The surface this nanobody covers on a Thermoproteota glutaredoxin is mostly helical. It brings together the target's N-terminal stretch, two helices from further along the chain and the loops beside them, in a mix of hydrophobic and charged side chains.

Target: MSEEEYAELFTPEVESALQDALKDMKGPVEAYVFIDSSDRNCNYCEVTRKFLDFVSKAAPKDESGSSLLKVHVVDRAKESDKALFSEFNVSRVPTVAFYKGYIRWTGAPLGEEIRALVETIVRLSQGESGLSPETVNAIKEKLNGQVKVEVVVTPSCPYCPYAALLSHMVAYEACKAGKCNIISDVVEAYENQDIAEKYQVMSVPTLAVNESVEFIGVPNEENFIDTLVQKQK

Starting nanobody: QVQLVESGGGLVQAGGSLRLSCVVSGSIPGAIFMGWYRQAPGKQRELVAAIILGFFTYYVDSVKGRFTISKDNAKKTVYLQMNSLKPEDTADYFCNLKIFGLFNKSVWGQGTQVTVSS

Folding the sequences together gives this model.
């Protein structure tokens, strides 16, 4: 996409809306954008990188004038970056990751997912998940095993951001508790059709917990936690 | 491909109301902007109202309190409710979607004429 095409999309009004949404950030947030610039089949690598750069430019600045949203582009075409793919356990591009890959989107976090991306950034920046005290306590006391949550979404799904955010905030609380035993992976179905086929996804969001489909639709917080406790390994 | 079909324009007396509709057809891979522009004869096109990033609404000052933008995701429709219409609201009204992805990055409708008589 040319610079003129990006400028037509990222108008001053869009930038102002992002600035307003990000205004309550407090601390720095590290975002890792995994791409492969040598892969001609990564159709969303460039647009994902450009979007995260734009979000970073819209974020508040620290005292040194640097954005509170620190974006790190990790390119599989660069030998020096390949170790980070392994460290974050990332095999697919694009991937946008936080907290060493425990919180991530596999595929571009575009369309309706932008709402979940922005809200995730703000909550990480504030150090607050927004989960109930009961949920936070259950994560600390009952979730001691390994959990991988895959939230299968599409860009046009208006309810998918709520499932994405719930899953991400649960993984965040597990990391805050010193465990980081929960991976929250929001998977874009059109870019990752093999995953959608694996779970026989007919509608979104669809949530798989440790490779077992457990929810179709947005789960309530209590049922989500109860399921993770049951399915943990 | 994404196409926009506008309706709801027409002739109305000052103080009256109209509701414009913009029906989106085709696949929508994700819109960062859904809005209405207007263009009066001899004037430049101006942004009237928009839903931005799914949660921020914009209105130009001259329509605040009179116009309301909304959407219905199930019907793939963007609405502009125009109340307390004034002769200066007379213009061609255009729906615009800005889609961030590989297809149809900025899509315009053909426009619908609104005429407000005094």
């Amino acid at each position: 996409m040319s610079e003129e095409e990006y400028a037509e999309l990222f108008t001053p009004e869009v930038e102002s809306a992002l600035q307003d949404a990000l205004k309550d950030m407090k601390g720095p947030v590290e975002a890792y954008v995994f791409i492969d610039s040598s892969d001609r089949n990564c159709n969303y690598c460039e647009v994902t990188r450009k979007f995260l750069d734009f979000v970073s430019k819209a974020a508040p600045k620290d005292e040194s004038g640097s954005s509170l949203l620190k974006v790190h582009v990790v390119d599989r075409a660069k030998e020096s970056d390949k170790a980070l793919f392994s460290e974050f356990n990332v095999s697919r591009v694009p991937t946008v990751a936080f907290y060493k890959g425990y919180i991530r989107w596999t595929g571009a976090p575009l369309g309706e997912e932008i709402r979940a991306l922005v809200e995730t950034i703000v909550r990480l920046s504030q150090g607050e998940s927004g989960l109930s005290p009961e949920t936070v306590n259950a994560i600390k006391e009952k979730l001691n095993g390994q959990v991988k949550v895959e939230v299968v979404v599409t860009p046009s799904c208006p309810y998918c951001p709520y499932a994405a955010l719930l899953s991400h905030m649960v993984a965040y609380e597990a990391c805050k508790a010193g465990k980081c035993n929960i991976i929250s992976d929001v998977v874009e179905a059109y870019e990752n059709q093999d995953i959608a086929e694996k779970y026989q996804v007919m509608s979104v969001p669809t949530l798989a917990v440790n490779e077992s489909v457990e929810f179709i639709g947005v789960p309530n917080e209590e049922n989500f936690i109860d399921t993770l406790v049951q399915k943990q390994k | 491909q994404v196409q926009l079909v506008e309706s709801g324009g027409g002739l109305v007396q000052a103080g009256g109301s109209l509701r414009l509709s913009c029906v989106v057809s085709g696949s929508i891979p994700g819109a960062i902007f859904m809005g209405w522009y207007r263009q009066a004869p001899g004037k430049q096109r101006e942004l009237v109202a928009a839903i931005i990033l799914g949660f921020f609404t914009y209105y130009v000052d001259s329509v605040k309190g009179r116009f309301t933008i909304s959407k219905d995701n199930a019907k793939k429709t963007v609405y502009l409710q125009m109340n307390s219409l004034k002769p200066e609201d007379t213009a061609d009204y255009f729906c615009n979607l800005k889609i961030f992805g590989l297809f149809n990055k900025s899509v315009w409708g053909q426009g619908t004429q609104v005429t407000v008589s005094s």

All structures and outcomes here are computed, and none has been measured. Each candidate edits the template, meaning the best design so far. Edits are always to the binder, and numbering is sequential along each chain rather than by an antibody scheme.

## Candidate 1: Phe56Trp

Q: Phe56 in CDR2 rests on target Ala17. What does the larger ring of Phe56Trp do?

A: The predicted effect is about neutral, and the template stays. Tryptophan keeps Ala17 and reaches target Asp20, but the extra surface seems to add little.

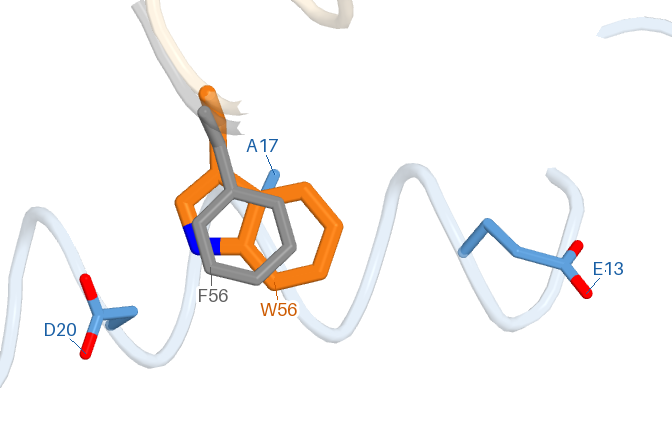
Phe56Trp near target Glu13, Ala17 and Asp20, with the old side chain gray, the new one orange and target residues blue. These views use one predicted model apiece and draw its polar contacts as dashes; the description keeps to bonds found in a majority of the models.

## Candidate 2: Pro29Ala

Q: Pro29 in CDR1 only grazes target Pro155. How does Pro29Ala fare?

A: It is predicted to boost binding and becomes the template. Ala29 settles against target Pro155, and framework Asn73 gains a hydrogen bond to target Glu112. Removing proline's backbone constraint may let the loop sit more comfortably.

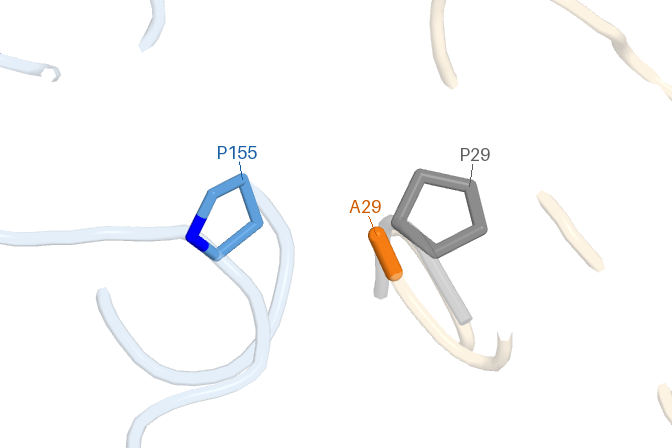
Pro29Ala beside target Pro155.

## Candidate 3: Gly101Asp

Q: Gly101 in CDR3 brushes target Tyr44, Val47 and Leu110. What happens with Gly101Asp?

A: This is expected to be a much weaker binder. Aspartate only skims Tyr44 and Val47, probably leaving its charge poorly compensated in hydrophobic surroundings. The loop may also need glycine's flexibility.

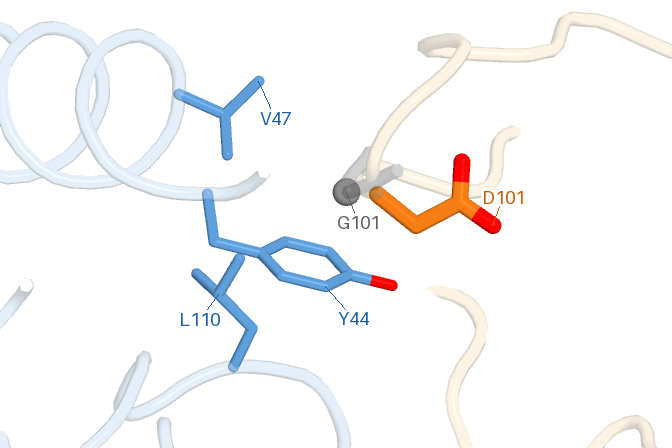
Gly101Asp near target Tyr44, Val47 and Leu110.

## Candidate 4: Phe100Thr and Leu102Phe

Q: In CDR3, Phe100 nestles among target Met1, Leu9, Phe10, Val47, Phe51 and Leu110, while Leu102 meets target Asn43 and Tyr44. What follows from Phe100Thr with Leu102Phe?

A: The predicted effect is strongly negative, and the binder cannot be placed reliably. Small, polar threonine likely leaves a hydrophobic pocket unfilled, though Phe102 could contribute.

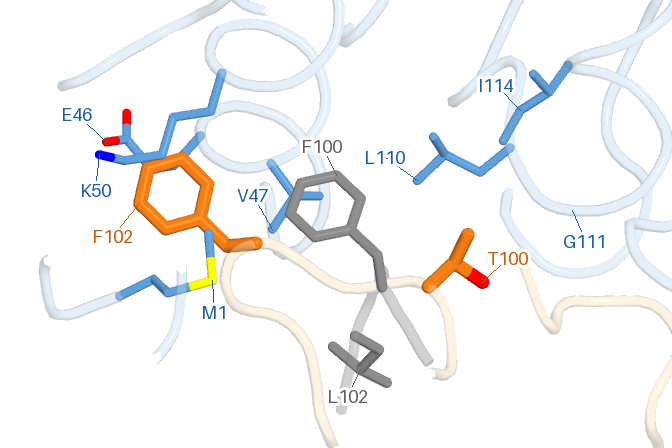
Phe100Thr and Leu102Phe laid onto the template's pose, near target Met1, Val47 and Leu110.

## Candidate 5: Phe56Glu and Gly101Asn

Q: In this template, Phe56 touches target Ala17 and Asp20, and Gly101 lightly meets target Tyr44, Val47 and Leu110. What about Phe56Glu with Gly101Asn?

A: The pair is predicted to diminish binding sharply, leaving no dependable pose. Glutamate may repel Asp20, and asparagine, like aspartate before it, may disturb a turn suited to glycine.

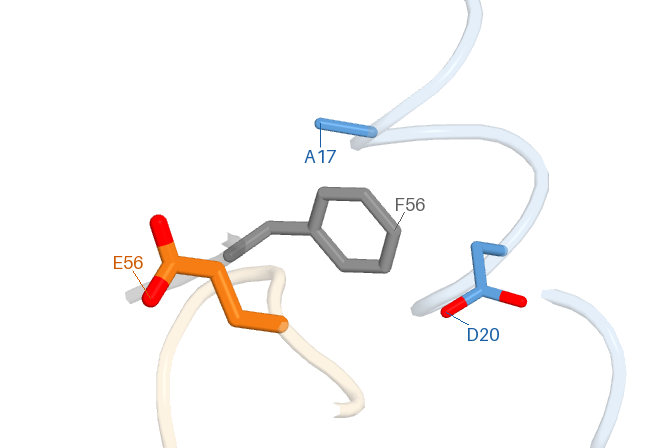
Phe56Glu beside target Ala17 and Asp20.

## Candidate 6: Leu53Phe and Leu102Pro

Q: Leu53 in CDR2 lies against target Val14, Leu18 and Ile114, and Leu102 against target Asn43 and Tyr44. How do Leu53Phe and Leu102Pro compare?

A: The candidate is expected to be a stronger binder, and both edits carry forward. Phe53 adds target Ala17 and Phe51, while Pro102 keeps leucine's partners, although binder Ala29 and Ile32 loosen their contacts. The ring may fill the space between helices better and proline may steady CDR3, but their effects cannot be separated.

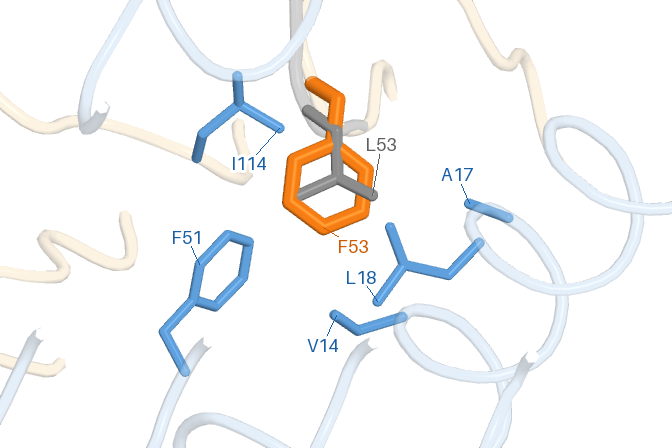
Leu53Phe among target Val14, Ala17, Leu18, Phe51 and Ile114.

## Candidate 7: Ile52Phe and Phe53Glu

Q: Ile52 in CDR2 sits on target Glu13, Val14 and Ala17, beside Phe53 in its hydrophobic site. What do Ile52Phe and Phe53Glu bring?

A: Predicted binding falls steeply, and no clear pose emerges. Burying a carboxylate near target Leu18 and Ile114 is probably costly, and a ring at 52 may crowd the helix.

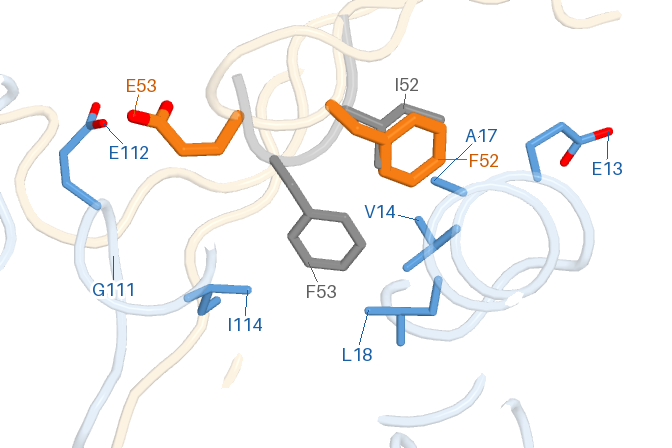
Ile52Phe and Phe53Glu laid onto the template's pose, near target Glu13, Val14, Leu18 and Ile114.

## Candidate 8: Ile32Ser and Phe55Met

Q: Ile32 in CDR1 skims target Leu9, Val14 and Ile114, and Phe55 in CDR2 leans on target Ala21 and Arg115. Where do Ile32Ser and Phe55Met lead?

A: The result is expected to be a far weaker binder, with uncertain placement. Serine gives up hydrophobic bulk, and methionine lacks a flat face to lay against arginine. Either loss could matter.

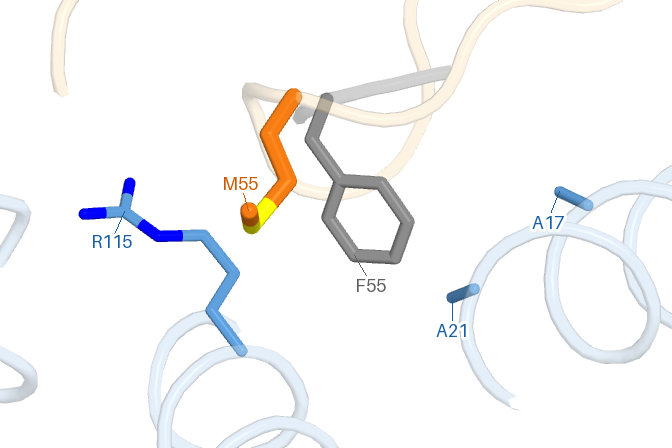
Phe55Met near target Ala17, Ala21 and Arg115.

## Candidate 9: Asn104Pro and Ser106Asn

Q: In CDR3, Asn104 contacts target Met1 and Leu9, and Ser106 hydrogen-bonds to target Glu8. What is the effect of Asn104Pro with Ser106Asn?

A: The predicted effect is positive, making this the template. Pro104 keeps the same neighbors, while Asn106 loses the hydrogen bond and only brushes Leu9. The contacts do not explain the gain, though proline may stiffen the loop in a useful shape.

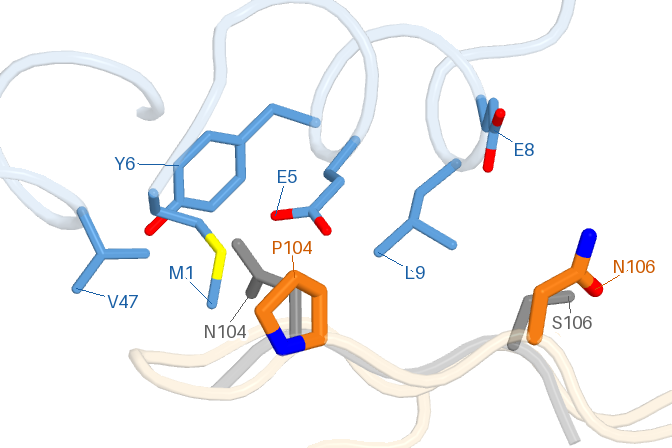
Asn104Pro and Ser106Asn near target Met1, Glu8 and Leu9.

## Candidate 10: Ile52Asn

Q: Ile52 still covers target Glu13, Val14 and Ala17. What does Ile52Asn, similar in size but polar, do alone?

A: It is predicted to diminish binding greatly, and the pose becomes unreliable. An amide is likely a poor partner for Val14 and Ala17, whose side chains cannot replace its hydrogen bonds to water.

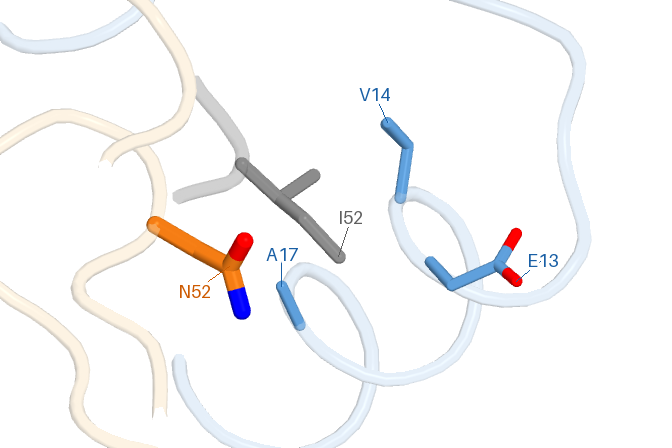
Ile52Asn beside target Glu13, Val14 and Ala17.

## Candidate 11: Ile99Met and Phe100Tyr

Q: Ile99 in CDR3 grazes target Leu9, and Phe100 is now surrounded by target Tyr6, Leu9, Phe10, Val47, Phe51 and Leu110. How do Ile99Met and Phe100Tyr fare?

A: Their predicted effect is strongly negative, and the binder shifts. Met99 makes no lasting target contact. Tyr100 hydrogen-bonds to target Tyr6 and touches Met1, Tyr44 and Val47, but leaves Leu9, Phe10, Phe51 and Leu110. Its hydroxyl may be unwelcome in the pocket, although neither edit is tested alone.

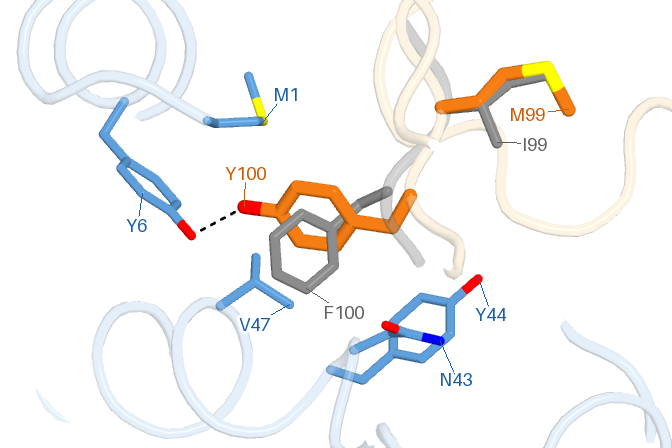
Ile99Met and Phe100Tyr near target Tyr6, Tyr44 and Val47, with the template laid onto the new pose.

## Candidate 12: Ile32Phe and Phe103Met

Q: Ile32 makes faint contact with target Leu9, Phe10, Val14 and Ile114, as does Phe103 in CDR3 with target Met1. What about Ile32Phe with Phe103Met?

A: Together they are predicted to boost binding, and both join the template. Phe32 presses on target Leu9 and Val14, while Met103 has no consistent target partner. Binder Phe100 trades target Tyr6 for Ile114, and Pro104 reaches target Val47. Better filling at 32 is a plausible reason, though Met103 may also help.

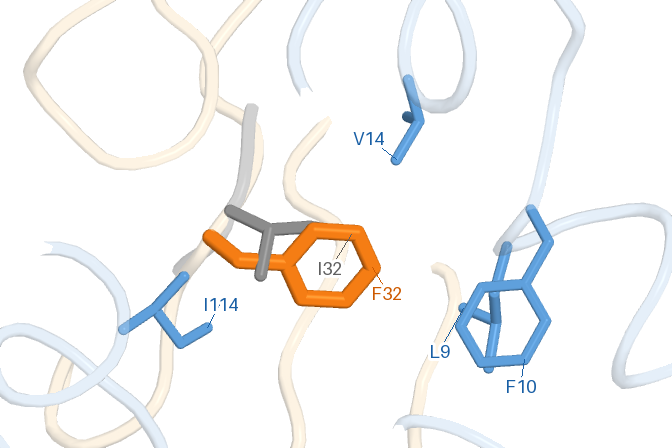
Ile32Phe among target Leu9, Phe10, Val14 and Ile114.

## Candidate 13: Phe53Leu and Phe55Ile

Q: Phe53 contacts target Val14, Ala17, Leu18, Phe51 and Ile114, and Phe55 meets target Ala21 and Arg115. What happens when Phe53Leu and Phe55Ile make both aliphatic?

A: A much weaker binder is expected, with no trustworthy pose. Earlier templates accommodate Leu53, so suspicion falls on losing the ring at 55, or both rings together.

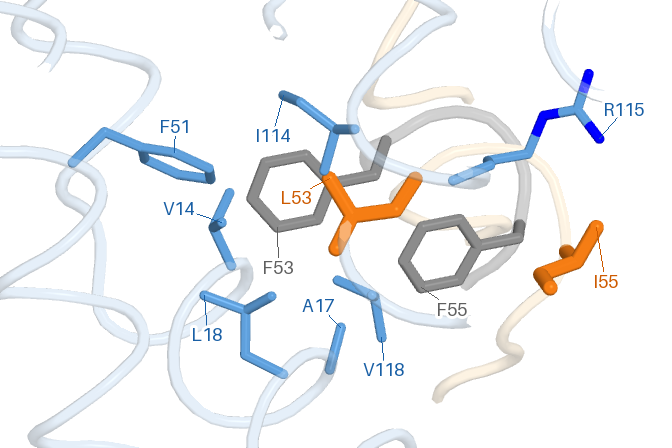
Phe53Leu and Phe55Ile near target Leu18, Phe51, Ile114 and Arg115.

## Candidate 14: Phe33Arg and Phe100Trp

Q: Phe33 in CDR1 rests on target Val14, and Phe100 sits among target Phe10, Val47, Phe51, Leu110 and Ile114. What comes of Phe33Arg with Phe100Trp?

A: They are predicted to diminish binding severely, and the binder's position is unresolved. Arginine brings charge to a nonpolar contact, and tryptophan may be too large for the pocket. Either could be responsible.

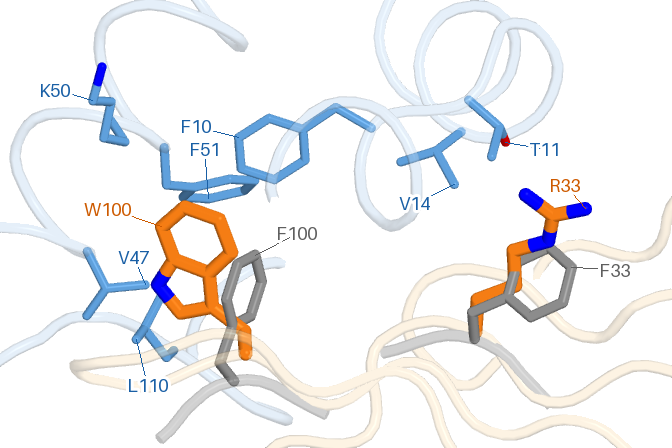
Phe33Arg and Phe100Trp laid onto the template's pose, near target Phe10, Val14, Val47 and Phe51.

## Candidate 15: Lys98Gln and Asn106His

Q: Lys98 in CDR3 hydrogen-bonds to the backbone of target Glu8 and lies along Leu9, while Asn106 grazes both. How do Lys98Gln and Asn106His perform?

A: The predicted effect is heavily negative, without a convincing pose, so the template stays. Shorter, neutral glutamine may fail to reproduce lysine's backbone contact, though histidine could also interfere.

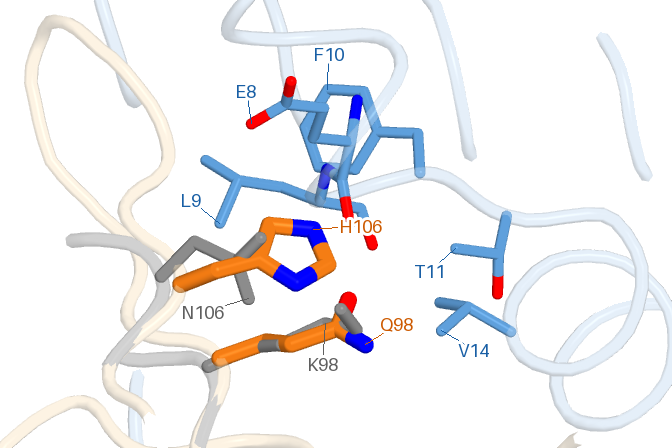
Lys98Gln and Asn106His laid onto the template's pose, near target Glu8, Leu9 and Thr11.

## What this target wants

Candidate 12 is the best design overall. It carries Pro29Ala, Ile32Phe, Leu53Phe, Leu102Pro, Phe103Met, Asn104Pro and Ser106Asn, has a confidently modelled interface, and is expected to be a far stronger binder than the start.

Final nanobody: QVQLVESGGGLVQAGGSLRLSCVVSGSIAGAFFMGWYRQAPGKQRELVAAIIFGFFTYYVDSVKGRFTISKDNAKKTVYLQMNSLKPEDTADYFCNLKIFGPMPKNVWGQGTQVTVSS

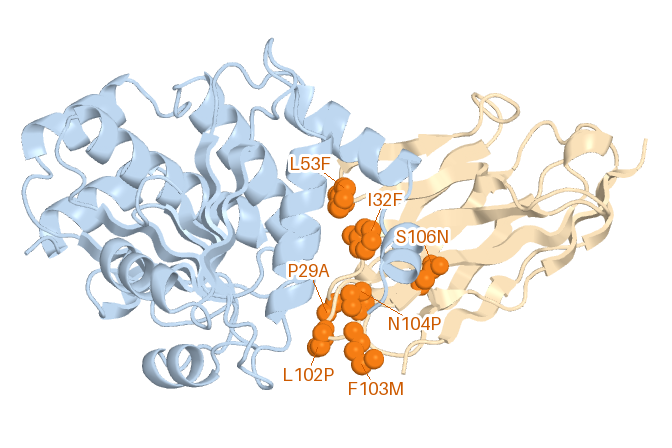
The final complex, with the target pale blue, the binder pale orange and side chains that differ from the start as orange spheres.

The predictions favor a hydrophobic center built on phenylalanine. Binder Phe100 fills the pocket around target Phe10, Val47 and Leu110, Phe53 reaches target Leu18, Phe51 and Ile114, and Phe32, Phe33 and nonpolar Ile52 gather around target Val14.

Around that center, they favor an aromatic ring at binder position 55 against target Arg115, lysine at 98 for the backbone of target Glu8, alanine at 29, glycine at 101, and prolines at 102 and 104. Extra bulk at 56 makes little predicted difference.

The clearest things to avoid are a polar amide at 52 and an acid at 101, each tested alone. Paired edits also argue, less directly, against charge at 33 or 53, serine at 32, and replacing Phe100 with anything smaller, larger or more polar.